Target, 6-carboxy-5,6,7,8-tetrahydropterin synthase from the Terrabacteria group (possibly one domain of it): MRYHQYKFKFYVNASHAIYINGNLGERHSHTWEITINTLKIQNNFVQFDRLEQQIEEYFSKYQENYINEIPPFHHVNPTLENCCEYFKQELAELLRKEGWLLLMIEMSETPTRAYVINLLDEMGDNHNKDMEAIADAILDKLVER
Starting binder, a 63-residue minibinder: GTLIFILPRAPRRRILDDPLEELQDFMAFLGIPVIVNVTDEEADEELELENFKSGIRRAVRNR

The site on the target combined a nonpolar helical face (M131, I134, A135, I138, L139) with the chain start (R2, Y3), strand residue L39 and the C-terminal stretch L142, V143 and E144. Charged residues K141, D136 and E132 lay among them. The binder met it with two helices and the loop before the first of them. In helix 2, F26 sat on M131, I134, A135 and I138, while F29 packed on Y3 and L39. E21 and D25 formed salt bridges with R2, and E22 formed one with K141. In helix 3, L49, F52 and I56 covered V143, L142 and L139, and R57 paired with D136. Every structure here, and every change in binding, is a computational model's prediction; nothing was observed in an experiment.

The first mutant carried E22R, on helix 2. Its predicted affinity was essentially unchanged, so the starting design stayed the parent. E22 had hydrogen-bonded to the target's Y3, paired with K141 and packed on Y3 and I138. R22 kept only I138 and made a new hydrogen bond to the backbone of K40. The swap of charge probably cost the K141 pairing, with the K40 contact as possible compensation.

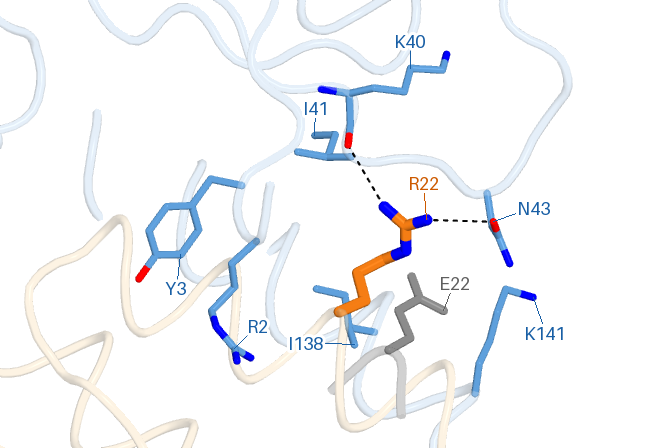
Close-up of E22R, with the old side chain in gray, the new one in orange and target residues, including Y3, K40, I138 and K141, in blue. Only one of the repeated predictions is pictured each time, with dashes for its possible hydrogen bonds; some don't hold up in repeat predictions, and the text doesn't count them.

The next mutant combined E21R/F29N on helix 2 with V60H/N62D on helix 3. Predicted affinity fell drastically, and the parent was kept. The model could no longer settle the binder in a reliable pose. In the parent, E21 paired with R2, F29 packed on Y3 and L39, and V60 lay on M131 and E132; N62 had no lasting contact. E21R set positive charge near R2 and F29N removed an aromatic ring, so either may have contributed, but the four mutations can't be separated.

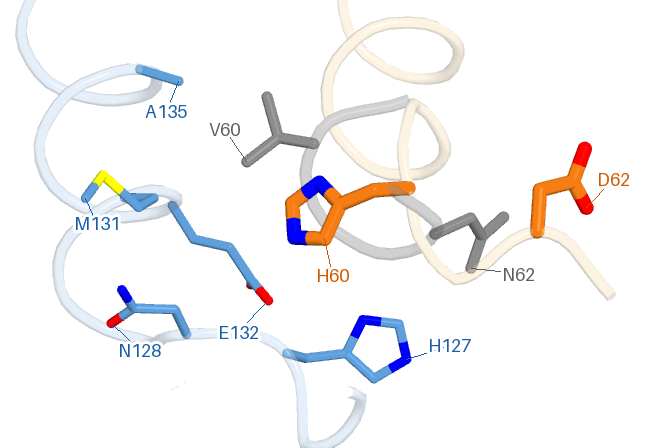
Close-up of V60H and N62D, laid onto the earlier design's pose, near target residues N128, M131, E132 and A135.

R14E/I15T changed the segment leading into helix 2. The modelled interface ranked level with the parent, which was retained. R14's backbone had hydrogen-bonded with the backbone of E144, and I15 had only grazed L142 and V143; E14 and T15 held no lasting contact. Nearby, L16 lost its backbone hydrogen bond with L142. The contacts don't explain why losses like these cost nothing overall.

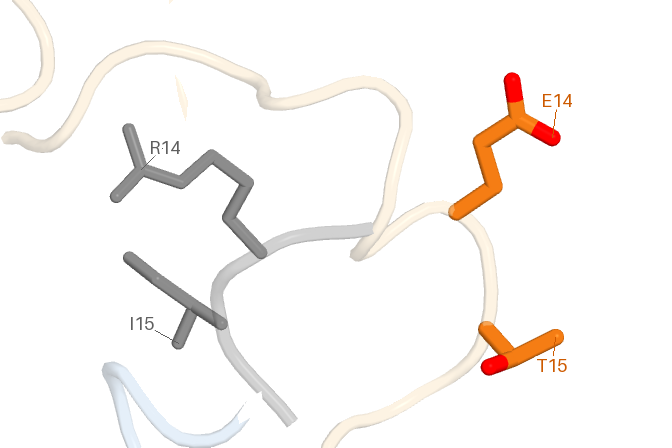
Close-up of R14E and I15T, with the old binder laid onto the new pose and no target residue close enough to be drawn.

L16S/E22P came next, one mutation in the loop and one on helix 2. Predicted affinity rose, and this mutant became the parent. L16 had packed on V143 and E144 and hydrogen-bonded through its backbone with L142; S16 had no steady contact. E22 gave up Y3, I138 and K141, while P22 packed on I41, Q42 and N43. The whole pose shifted: D25 gained a hydrogen bond to H4, and F26 reached L101. An uncharged residue may suit the I41–N43 loop, but the gain belongs to the pair and can't be assigned to either mutation.

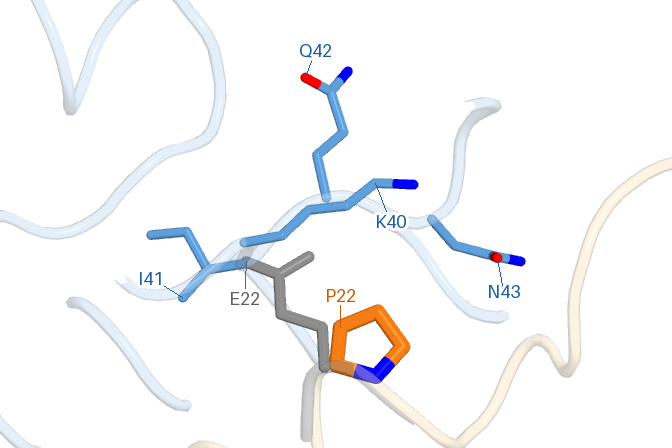
Close-up of E22P, with the old binder laid onto the new pose, near target residues K40, I41, Q42 and N43.

P19F was then tested alone, near the start of helix 2. The mutant ranked far worse, and the parent stood. P19 had touched N43 and L142 only lightly, and with F19 the model found no dependable placement. The much larger ring may have lacked room in these surroundings.

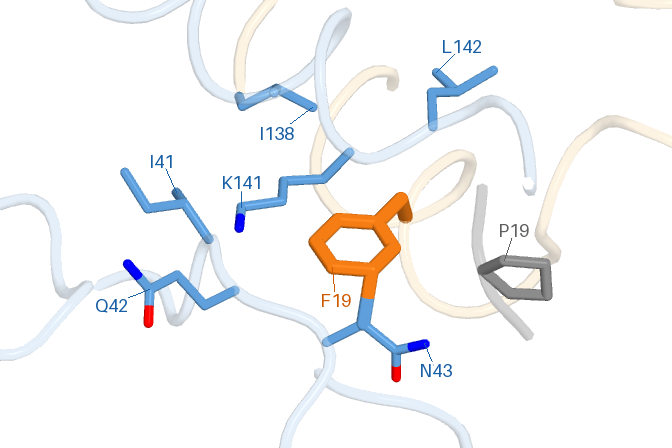
Close-up of P19F, near target residues Q42, N43, K141 and L142.

D17W/F26E paired two more helix 2 mutations. The modelled interface deteriorated severely, leaving the parent in place. D17 had no steady target contact, whereas F26 packed on L101, M131, I134, A135 and I138. With E26 in its place, no trustworthy pose emerged. A negative charge probably fits badly among those nonpolar residues, though D17W may have added to the damage.

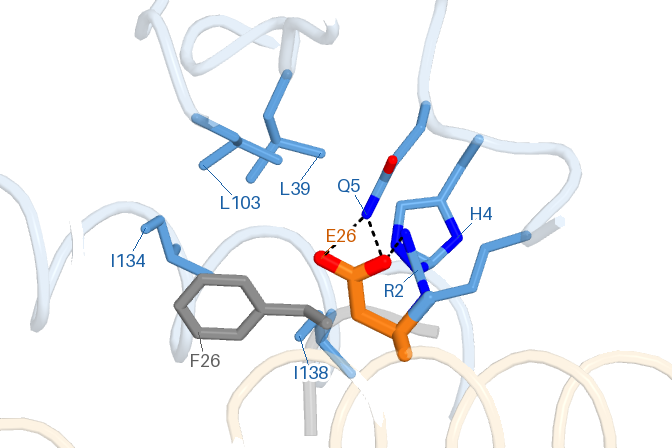
Close-up of F26E, near target residues L39, L103, I134 and I138.

L23F was a single mutation on the same helix. Predicted affinity dropped steeply, and the parent did not change. L23 had packed on I138 and L139, and the model lost confidence in the binding pose once F23 replaced it. Both side chains are nonpolar, so size is the likelier problem: the larger ring may not have fitted beside its unchanged neighbours.

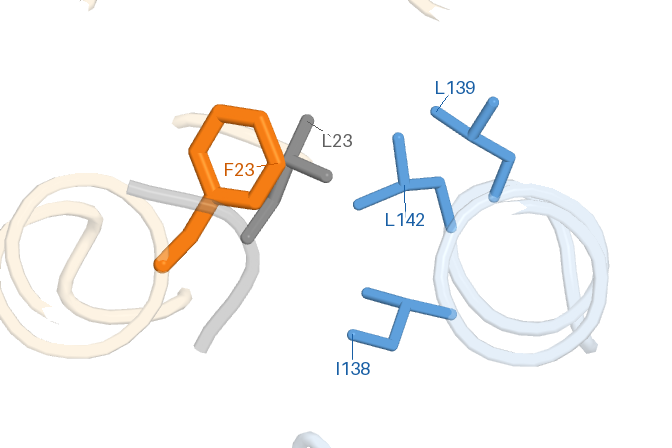
Close-up of L23F, laid onto the earlier design's pose, near target residues I138, L139 and L142.

D25Q altered the residue facing the target's chain start. The mutant ranked far below the parent, which was kept. D25 had packed on Y3 and H4, hydrogen-bonding to H4 and to its backbone; the model gave Q25 no credible position. Glutamine is both uncharged and longer than aspartate, and this mutant alone could not show which difference mattered.

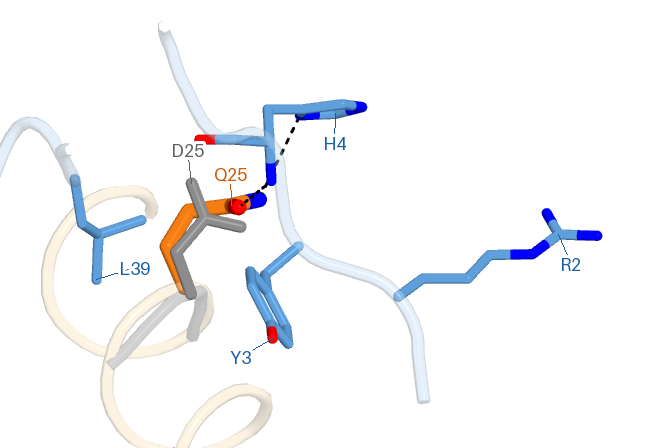
Close-up of D25Q, near target residues R2, Y3, H4 and L39.

P19F/L20M/L23F/D25N changed four helix 2 positions together. Predicted affinity was higher, and the mutant became the parent. F19 now packed on Q42, N43, K141 and L142, where P19 had made only light contact. F23 moved from I138 and L139 to I138 and L142, while M20 touched L142 less than L20 had. N25 kept every contact of D25, which suggests that side-chain length matters more here than charge. The backbones of R14 and S16 also hydrogen-bonded with those of E144 and L142. P19F and L23F had each failed alone, so the two rings may need their neighbours to change with them; which partner mattered is unknown.

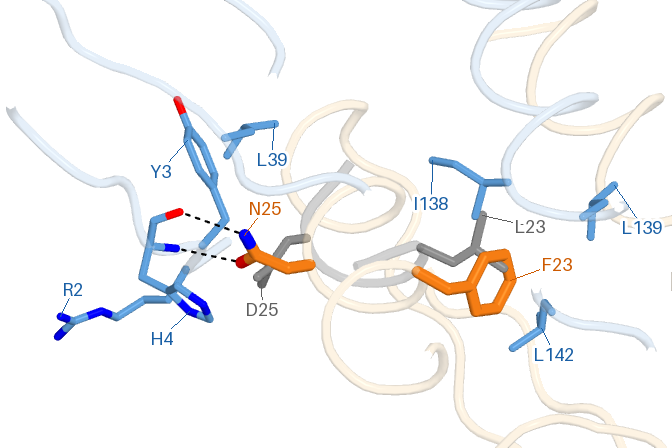
Close-up of D25N and L23F, near target residues Y3, H4, I138, L139 and L142.

P22E/F26Y followed on helix 2. The modelled interface became far worse, and the parent was carried on. P22 had packed on I41, Q42 and N43, and F26 on M131, I134, A135 and I138; neither replacement could be placed with any certainty. Y26 brought a polar hydroxyl to a nonpolar pocket and E22 restored a charge by the loop. Either could have hurt, and the pair leaves the question open.

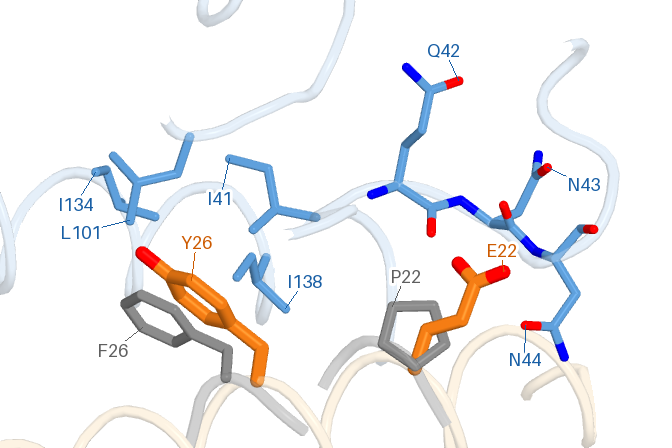
Close-up of F26Y and P22E, laid onto the earlier design's pose, near target residues I41, Q42, N43, I134 and I138.

I15L/E21D/F23L/V60L spread four mild mutations over the loop and both helices. The mutant ranked worse, so the parent remained. L15 still packed on L142, but D21 lost the light touch E21 had on H4 and N44. L23 exchanged L142 for L139, and L60 kept E132 without A135. F29 also lost L101, and F52 and K53 lost V143. The smaller, non-aromatic L23 may have filled the site less well, but the group hides each mutation's share.

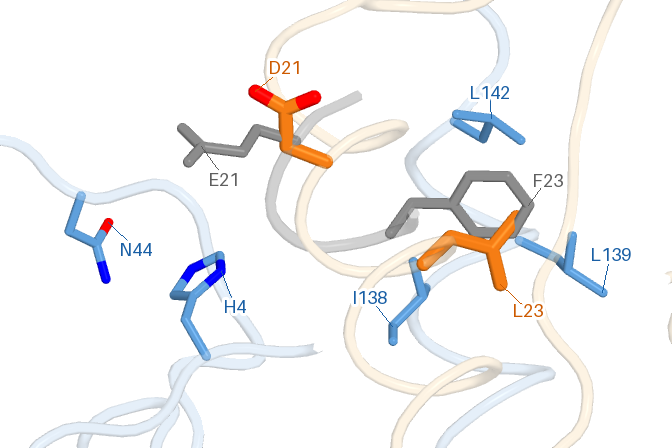
Close-up of F23L and E21D, near target residues H4, N44, I138, L139 and L142.

D17L/F52M joined a mutation on helix 2 to one on helix 3. Predicted affinity fell heavily, and the parent was unchanged. D17 had barely met N44, while F52 had packed on L142 and V143. The model offered no pose worth trusting for the mutant. Losing F52's aromatic ring is a plausible cause, but D17L can't be excluded.

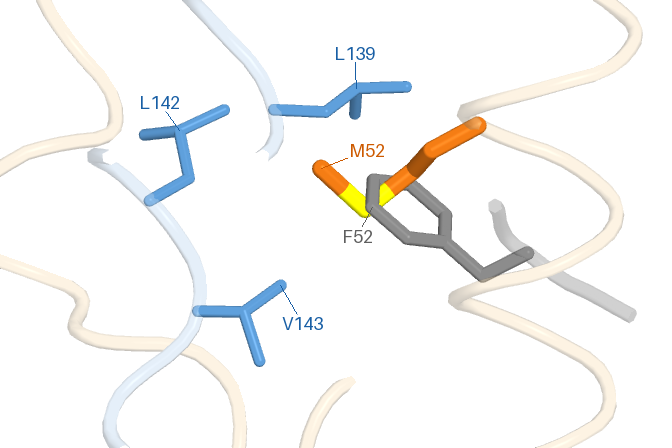
Close-up of F52M, near target residues L139, L142 and V143.

F19D/F23Y replaced both aromatic residues on helix 2's outer stretch. The modelled interface collapsed in rank, and the parent was kept. F19 had covered Q42, N43, K141 and L142, and F23 had covered I138 and L142; no firm pose survived the change. D19 is too small to replace the ring's packing, and Y23 placed a hydroxyl near nonpolar residues, so both may have contributed.

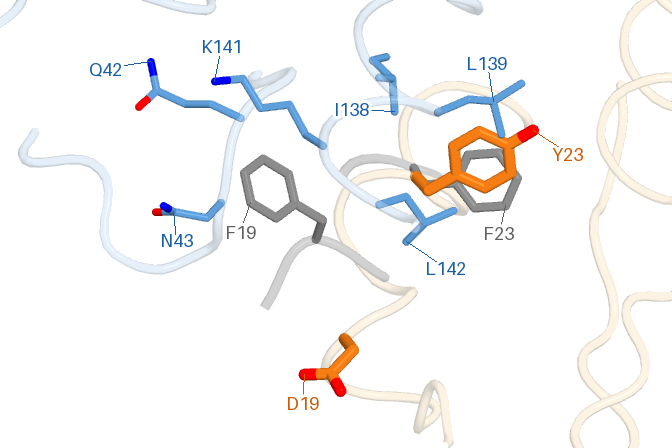
Close-up of F19D and F23Y, laid onto the earlier design's pose, near target residues Q42, N43, I138, K141 and L142.

P33E lay beyond helix 2, at the strand that follows. Predicted affinity rose, and the mutant became the parent. P33 had packed on the target's M1, and E33 did the same. The recorded contacts therefore don't explain the improvement, although the mutation was made alone and the gain is its own.

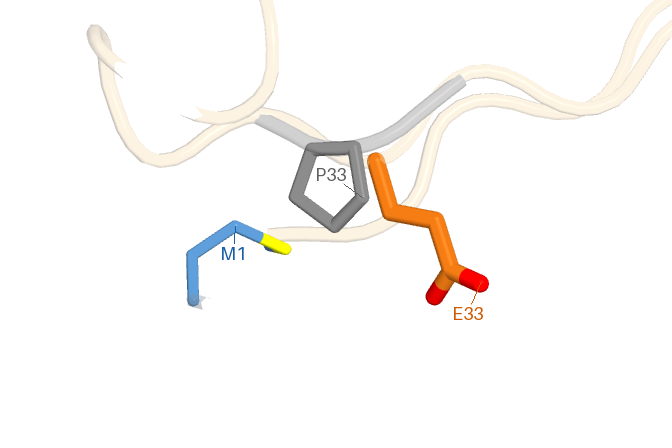
Close-up of P33E, near target residue M1.

I15M/L47E changed the loop and helix 3. The mutant ranked worse, and the parent held. M15 packed on L142 just as I15 had, and position 47 had no steady contact before or after. The losses lay nearby: R14 gave up its hydrogen bonds with E144, and S16 its backbone hydrogen bond with L142. Methionine's longer, more flexible chain may have disturbed this segment, but L47E was also present.

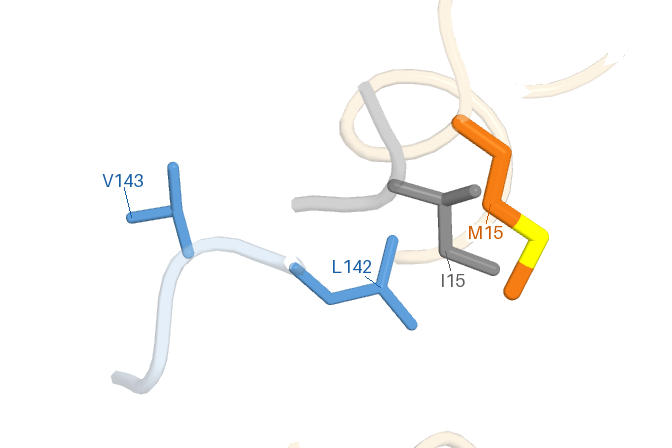
Close-up of I15M, near target residues L142 and V143.

I15M/D18E kept the loop mutation and paired it with one on helix 2. Predicted affinity was lower, and the parent was retained. M15 again packed on L142. D18 had hydrogen-bonded through its backbone with N44 and packed on F45; E18 packed on N43 instead. S16 lost its packing on E144. The longer side chain at 18 may have displaced the local fit, though I15M could share the blame.

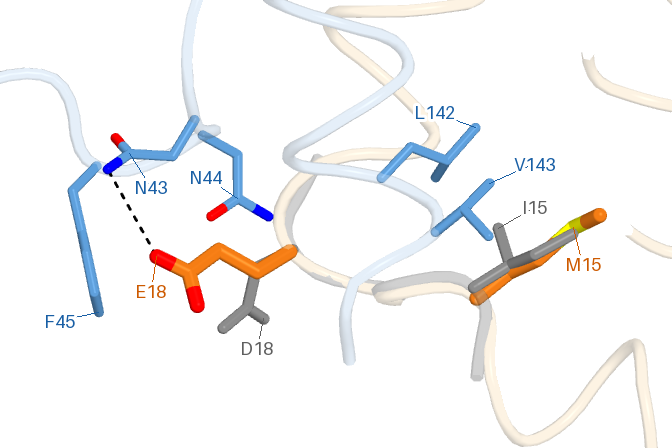
Close-up of D18E and I15M, near target residues N43, N44, F45 and L142.

The best design was the P33E mutant, carrying L16S, P19F, L20M, E22P, L23F, D25N and P33E. Its predicted affinity was far higher than the starting design's, and its modelled pose was confident.

Final binder: GTLIFILPRAPRRRISDDFMEPFQNFMAFLGIEVIVNVTDEEADEELELENFKSGIRRAVRNR

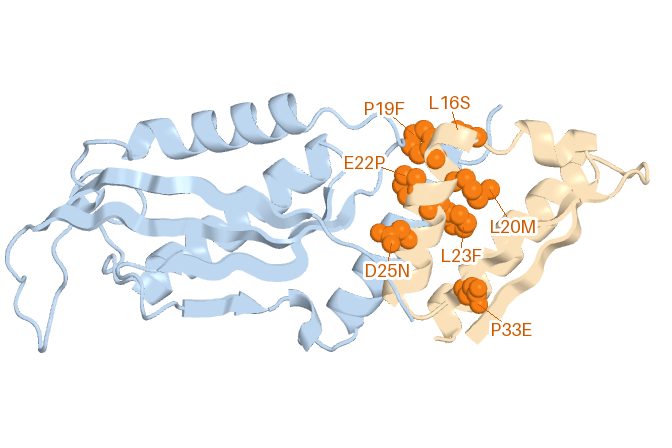
The whole final complex, with the target in pale blue, the binder in pale orange and the side chains that differ from the start as orange spheres.

For this target, the predictions favor a binder whose helix 2 carries most of the contact. Position 26 sits among I41, M131, I134, A135 and I138 and calls for a nonpolar aromatic; the mutants with E or Y there did far worse, each alongside another mutation. F29 fills the neighbouring ground of Y3, L39, L101, L103 and L120, and should probably stay aromatic too. Positions 19 and 23 favor phenylalanine against N43, K141, L142 and I138, but only with the surrounding changes made together, since each failed alone.

Position 25 wants a short side chain that can hydrogen-bond to H4: D and N both served, while the longer Q did not. Proline at 22 suits the Q42–N44 loop in the final pose, although its benefit was never isolated. At 33, glutamate is favored over proline for reasons the contacts don't show.

The loop before helix 2 works largely through its backbone, with R14 and S16 bonding to E144 and L142. I15 is best left alone in the final setting, as every later mutant that changed it ranked worse, always in company. On helix 3, F52 should likely remain aromatic against L142 and V143. I56 on L139 and R57 paired with D136 were never varied, so their value is only inferred from their contacts.

What to avoid is charge or added polarity in the nonpolar pocket, loss of the aromatic rings, and a longer side chain at 25. Larger residues at 19 or 23 should not be judged, or introduced, one at a time.